User: The target is 2-amino-4-hydroxy-6-hydroxymethyldihydropteridine pyrophosphokinase from Gammaproteobacteria.

Target sequence: MTRVYVSIGSNIEPDYHVRAAVRALRERFGELVVSPVYRNPAVGFDGNDFYNLAVGFDTDLEPEALADWFRELEAKYGRRRGEGKFAARTLDLDLLTWDQAVIDRPGLRLPRDEILRYAFVLKPLADIAGDEHHPELHRSYRDLWADFQGEHEGMTRLELTP

Starting binder sequence: MSEEDSRSMRELLEEAREIAEAVYEERGGEYSREFKEEVLRRGLERAKEYGISAASQQKLQVEFREVLRELREELRRRR

Structure prediction before any mutation:
């Protein structure tokens, strides 16, 4: 069994889809650690605000199998892709870490750079894994959040418990 | 984010300053909420031309806001 952390985002019926994603993960993987849900503004675009959270659980799946499972879940709840690459997606799940693995191969990079770049990834992860260390930087997520200087204007914590 | 999205995102962000400056001049030198929203809208349209997926939209918004912040700092120094 390996501890993994996953980022979840949605901006189309986000309350419904976040709840659906957490339910599906719980049914598949058992016990989850679920972060607070955050709302982030959708500025300059016609759309709903984004909801973001992180989830942790133990699994015997390898990273590629997890990614495949996430794509299947996204397809189940998402609009079908239109022609081209930019079809809207109702649910987005990304594997952030797989234990302390550092992986860099075609189609798979762990830990994800997004952890260090985006408040909407780092803050929820720090909430549930604050004492754990980033596999490459060897700093706790709590300390990474304390030092975070990136943009996070408008991010608010919701009282949603999915 | 796919490797293709990451590469296309970097290329788009190299253009982001030009997008912001163009909108700034079109709006008469106004640094407002409406200015920033228009820059983001154009950035998202350009992203579609690059083939950047909709899944990268939230990240793109953050990256463009960083560009806008940098532009504001530079405009203050120009005065």
């Amino acid at each position: 069994m390996t501890r993994v952390y996953v980022s979840i985002g949605s901006n189309i019926e986000p309350d419904y889809h976040v709840r659906a994603a957490v339910r599906a993960l719980r049914e598949r993987f058992g016990e989850l650690v679920v972060s607070p849900v955050y709302r982030n503004p959708a500025v300059g675009f016609d759309g709903n605000d984004f909801y973001n959270l992180a989830v942790g659980f133990d699994t015997d799946l390898e990273p590629e199998a997890l990614a495949d499972w996430f794509r299947e879940l996204e397809a189940k709840y998402g609009r079908r892709r239109g022609e081209g690459k930019f079809a809207a997606r109702t649910l987005d799940l990304d594997l952030l870490t797989w234990d302390q693995a550092v992986i860099d191969r075609p189609g798979l990079r762990l830990p994800r750079d997004e952890i260090l770049r985006y408040a909407f990834v780092l803050k929820p992860l720090a909430d549930i894994a604050g004492d754990e260390h980033h596999p490459e930087l060897h700093r706790s997520y709590r300390d990474l959040w304390a030092d975070f200087q990136g943009e996070h204007e408008g991010m608010t914590r919701l009282e949603l418990t999915p | 984010m796919s490797e293709e999205d990451s590469r296309s995102m970097r290329e788009l962000l190299e253009e982001a300053r030009e997008i912001a400056e163009a909108v700034y001049e079109e709006r008469g030198g106004e640094y407002s909420r409406e200015f920033k929203e228009e820059v983001l809208r154009r950035g998202l349209e350009r992203a579609k031309e690059y083939g950047i997926s909709a899944a990268s939209q939230q990240k793109l918004q953050v990256e463009f806001r960083e560009v806008l912040r940098e532009l504001r700092e530079e405009l203050r120094r120009r005065r």

Expert: All structures and changes in binding discussed here come from computation, not measurement.

User: What does Glu63Asp do in the binder's third helix?

Expert: Predicted binding is unchanged. The shorter acid keeps the hydrogen bond and packing with target Tyr118 and adds a salt bridge to target Arg117. However, the binder shifts, trading contact with target Phe45 for Val43, so gains and losses may cancel. The starting design remains the parent, the best design so far, on which each variant is built.

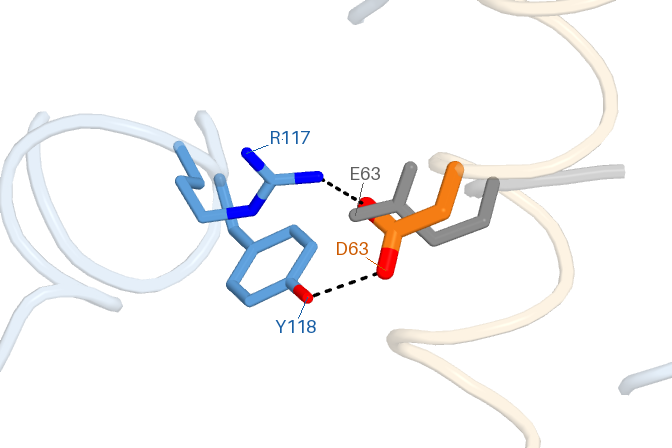
Glu63Asp beside target Arg117 and Tyr118, with the old side chain gray, the new one orange and target residues blue. In every panel, a dashed line is a polar contact in that particular model; a bond that most other predictions lack is treated as absent in the text.

User: And Ala55Asp, in the same helix?

Expert: It ranks level with the parent and is set aside. Alanine only grazes target Arg89 and Asp92. Aspartate forms a salt bridge with the arginine but sits near the negative Asp92, so repulsion plausibly offsets attraction.

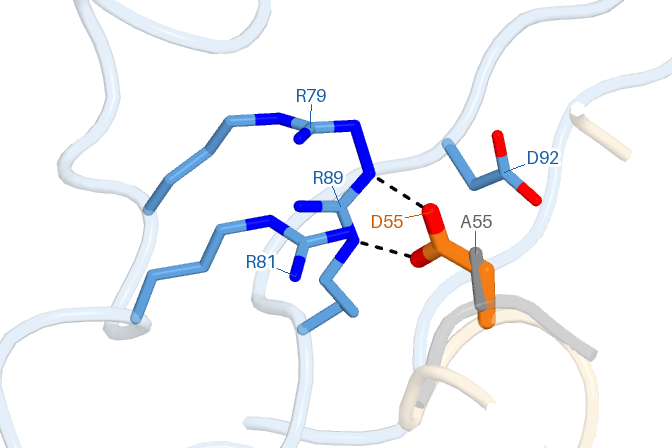
Ala55Asp with target Arg79, Arg81, Arg89 and Asp92.

User: What about Arg41Val in the second helix?

Expert: It is expected to make no real difference, so the parent stays. Both side chains merely brush target Gly44. Binder Leu44 and Gln57 lose contact with target Phe45, at no evident cost.

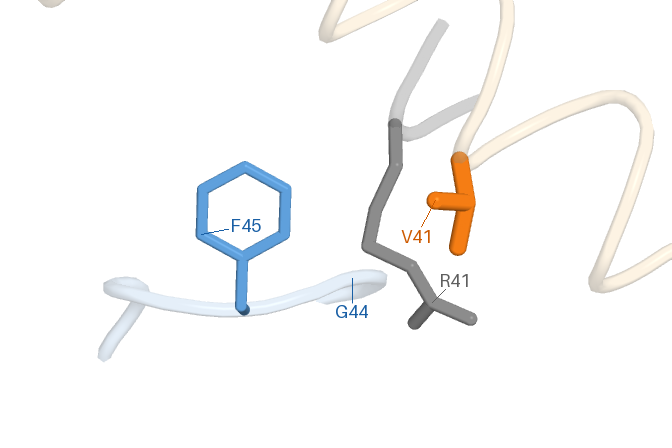
Arg41Val near target Gly44 and Phe45.

User: What if Glu37Asn, Ile52Val, Ala54Val and Val62Leu come together?

Expert: The variant ranks far lower and is discarded. In the parent, Glu37 in the second helix and loop residue Ile52 have little or no target contact, while Ala54 and Val62 in the third helix rest against target Ala88 and Tyr118. Larger side chains there might crowd the interface, but the variant cannot be placed reliably, and no single replacement can be blamed.

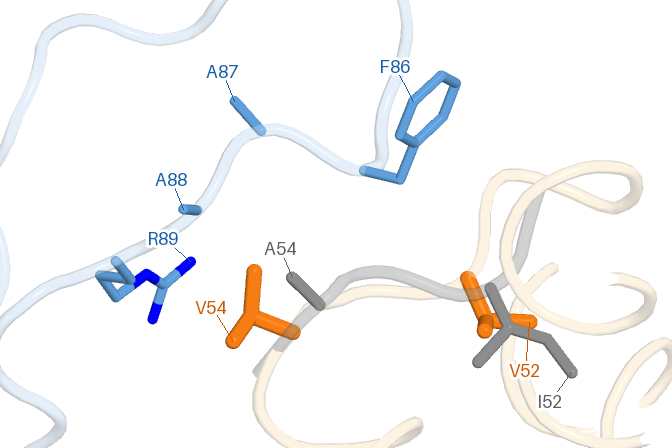
Ala54Val and Ile52Val laid onto the parent's pose, near target Phe86, Ala87, Ala88 and Arg89.

User: How does Gln58Leu fare in the third helix?

Expert: Predicted binding stays about the same, and glutamine is retained. It lies against target Phe50 and Phe120 and hydrogen-bonds to Asn52. Leucine gives up that bond but keeps both aromatic contacts and reaches target Asn40, apparently an even exchange.

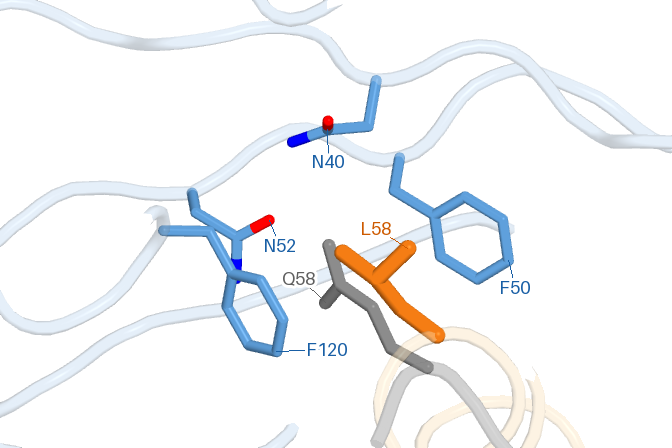
Gln58Leu among target Asn40, Phe50, Asn52 and Phe120.

User: One turn along, what does Val62Glu do?

Expert: It is predicted to weaken binding and is dropped. Valine sits against target Tyr118. Glutamate touches Phe120 as well, but probably pays for putting a charge beside aromatic rings without a partner. Binder Arg65 also loses its salt bridge to target Glu151, and contacts with target Phe45 disappear.

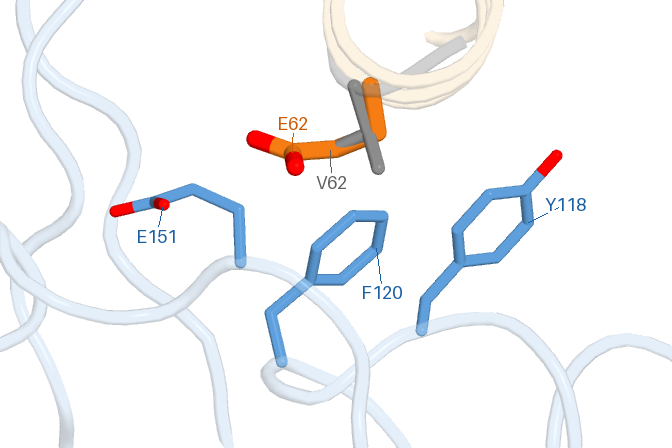
Val62Glu with target Tyr118, Phe120 and Glu151.

User: What about Ser6Arg in the first helix?

Expert: This is predicted to stabilize the complex and becomes the parent. Serine makes no lasting contact, whereas the long, positive arginine forms salt bridges with target Asp94 and Glu114, which seem to outweigh the nearby positive charge of target Arg112. Binder Lys59 switches its salt bridge from target Glu114 to Asp92, and the backbone of binder Met1 hydrogen-bonds to Asp92 too.

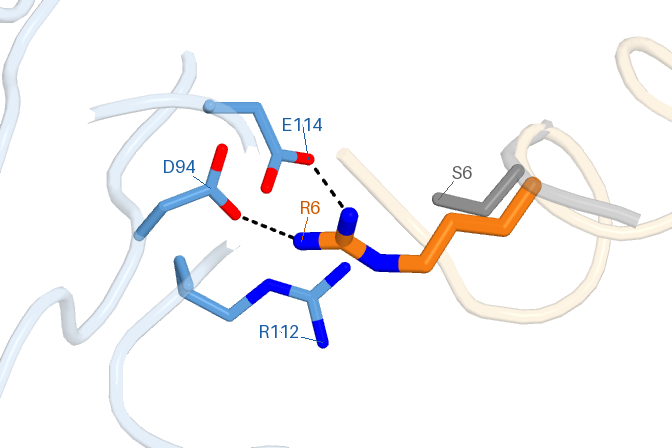
Ser6Arg with target Asp94, Arg112 and Glu114, the old binder laid onto the new pose.

User: Back at position 55, what does Ala55Val do?

Expert: Predicted binding is improved, and valine is carried forward. Alanine only skims the surface, while valine settles against target Phe50 and Asp92. It likely fills spare room without the charge conflict that aspartate brought. Binder Leu44 also gains contact with target Val43, though Lys48 loses target Phe86.

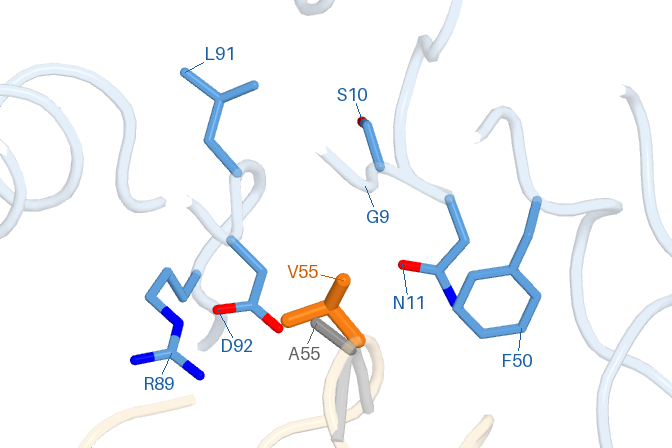
Ala55Val amid target Gly9, Ser10, Asn11, Phe50, Arg89, Leu91 and Asp92.

User: How about Arg6Ser, Lys36Gln, Gln57Pro and Arg78Ser together?

Expert: They are expected to hurt badly, so the parent stands. Binder positions 36 and 78 stay clear of the target. Ser6 forfeits the salt bridges to target Asp94 and Glu114, and the pose moves. Gln57 hardly reached target Val43; proline meets target Phe45, Phe86, Ala87 and Arg89, but lacks the backbone hydrogen that helices use for bonding. Both the lost charge and the proline are plausible causes.

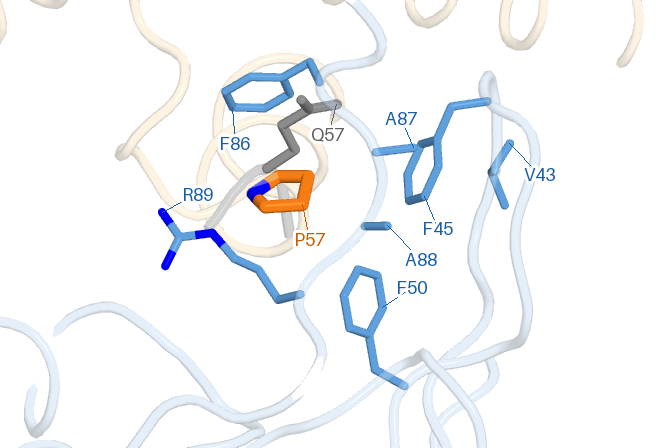
Gln57Pro with target Val43, Phe45, Phe50, Phe86, Ala87, Ala88 and Arg89.

User: What happens with Lys59Glu in the third helix?

Expert: The ranking is essentially unchanged, and lysine stays. Glutamate loses the salt bridges to target Asp92 and Asp94 and puts a like charge near Asp92, while still lying against Tyr118 and Phe120. The contacts do not explain why this reversal costs so little.

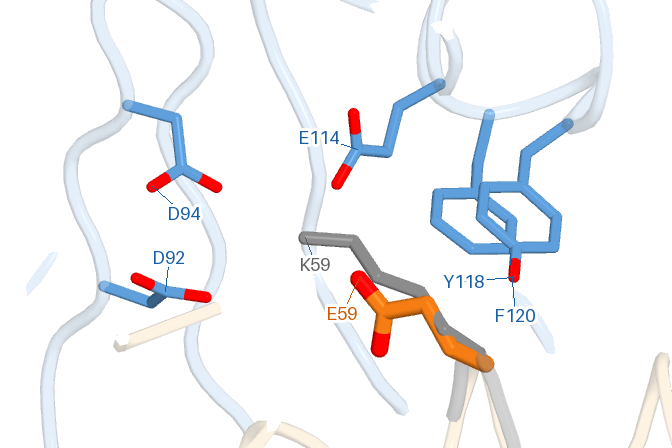
Lys59Glu with target Asp92, Asp94, Glu114, Tyr118 and Phe120.

User: What do Ala54Glu, Gln57Met, Arg65Phe and Glu66Trp do along that helix?

Expert: Together they are predicted to strengthen binding, and all join the parent. Ala54, Gln57 and Glu66 made only glancing contacts. Now Glu54 hydrogen-bonds to target Asn11, and both it and the flexible, nonpolar Met57 lie against target Phe45. Phe65 replaces a salt bridge to target Glu151 with packing. Trp66 covers target Arg117 and Gly150 and hydrogen-bonds to the Arg117 backbone. Broader coverage probably helps, though the credit cannot be divided.

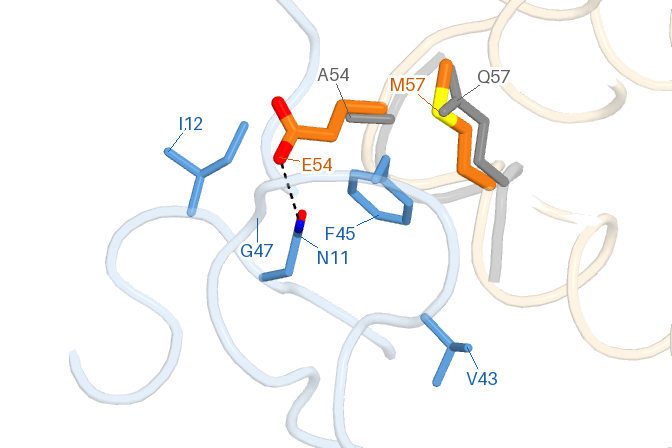
Ala54Glu and Gln57Met with target Asn11, Ile12, Val43, Phe45 and Gly47.

User: And Met1Ser, at the binder's tip?

Expert: It is expected neither to help nor to hurt, so methionine remains. Backbone hydrogen bonds to target Asp92 and Asp94 give way to one with the backbone of target Leu93, and binder Arg6 loses its bridge to target Glu114. Since the tip binds through its backbone either way, its side chain may matter little.

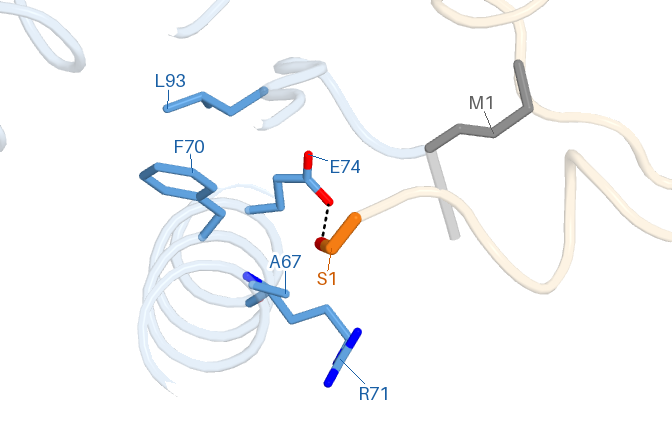
Met1Ser with target Ala67, Phe70, Arg71, Glu74 and Leu93, the old binder laid onto the new pose.

User: What about Glu54Lys, Val55Trp, Gln58Val and Gln61Asp, all in the third helix?

Expert: They are predicted to destabilize the complex severely and are not kept. No dependable pose emerges, so only the parent offers clues. There, Glu54 hydrogen-bonds to target Asn11, Gln58 to Asn52, and Gln61 to the backbone of target Pro41 and Val43. Val55 nestles against target Ser10 and Arg89 through Asp92. The replacements could break those bonds and overfill that niche, but their effects cannot be separated.

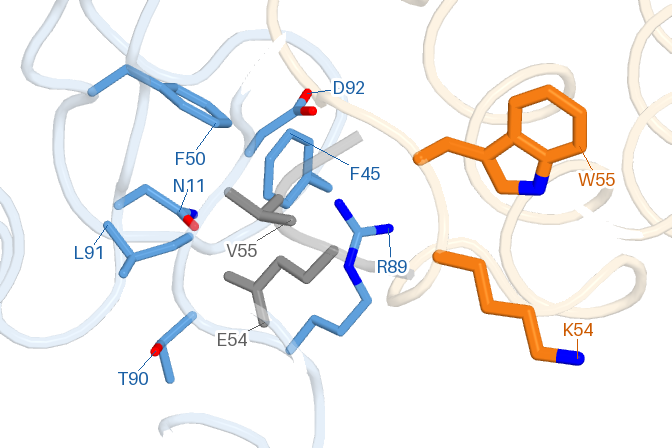
Val55Trp and Glu54Lys laid onto the parent's pose, with target Asn11, Phe45, Phe50, Arg89, Thr90, Leu91 and Asp92.

User: How does Val62Ala fare?

Expert: It ranks higher and becomes the parent. Alanine keeps valine's contact with target Tyr118 and gives up Phe120. Meanwhile binder Trp66 reaches target Phe148 and Gln149, and binder Leu40 meets target Val43. A smaller side chain may let its neighbors settle closer, which also fits the poorer prediction for the larger, charged glutamate.

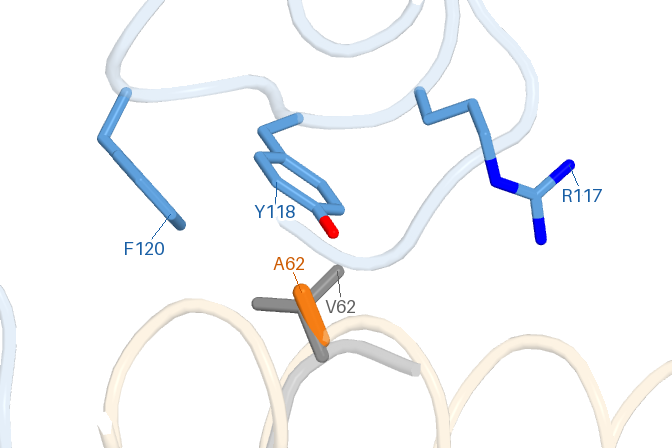
Val62Ala beside target Arg117, Tyr118 and Phe120.

User: What happens with Arg6Ser, Glu54Ala, Met57Pro and Trp66Glu?

Expert: Predicted binding is sharply reduced, and the parent is kept. Ser6 and Glu66 make no stable contact, so the salt bridges to target Asp94 and Glu114 vanish, along with tryptophan's hold around Arg117. Ala54 loses target Asn11 and Phe45 and only grazes Arg89. Pro57 leaves Phe45 for target Ala87 and Arg89 as the binder shifts. Several anchors go at once, so their shares are unknown.

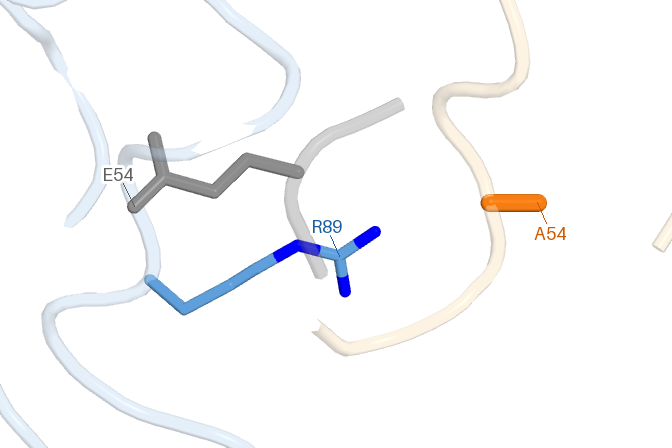
Glu54Ala near target Arg89, the old binder laid onto the new pose.

User: Which design is best overall?

Expert: The Val62Ala variant, which also carries Ser6Arg, Ala54Glu, Ala55Val, Gln57Met, Arg65Phe and Glu66Trp. It ranks far above the start, and its interface is modelled with confidence.

Its sequence is: MSEEDRRSMRELLEEAREIAEAVYEERGGEYSREFKEEVLRRGLERAKEYGISEVSMQKLQAEFFWVLRELREELRRRR

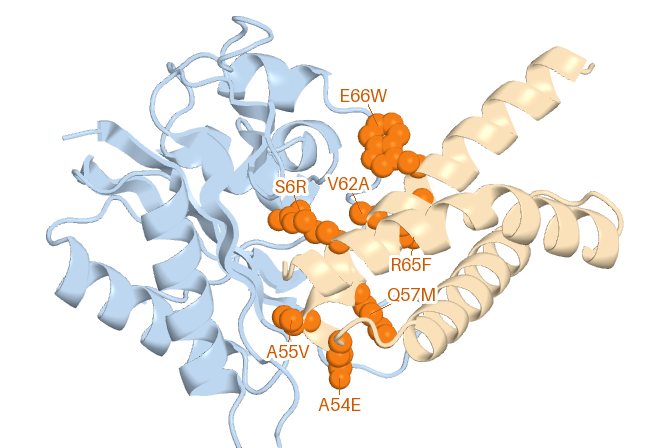
The whole final complex, with the target pale blue, the binder pale orange and side chains that differ from the start as orange spheres.

User: What does this target want from a binder?

Expert: The predictions favor an interface carried by the third helix and supported by the first. The clearest preferences, each seen alone, are arginine at binder position 6 facing target Asp94 and Glu114, a modest nonpolar valine at 55 beside target Asp92, and a small alanine at 62 against target Tyr118.

Favored as a group are glutamate at 54 for target Asn11, methionine at 57 for Phe45, and aromatic residues at 65 and 66 for Glu151 and the surface around Arg117. Binder Gln58 and Gln61 supply hydrogen bonds, though leucine serves about as well at 58. Binder positions 1, 41, 59 and 63 tolerate the replacements tried.

The predictions argue against glutamate at 62 and against giving up Arg6. Proline at 57, tryptophan at 55 and leucine at 62 also warrant caution, although each appears only alongside other replacements.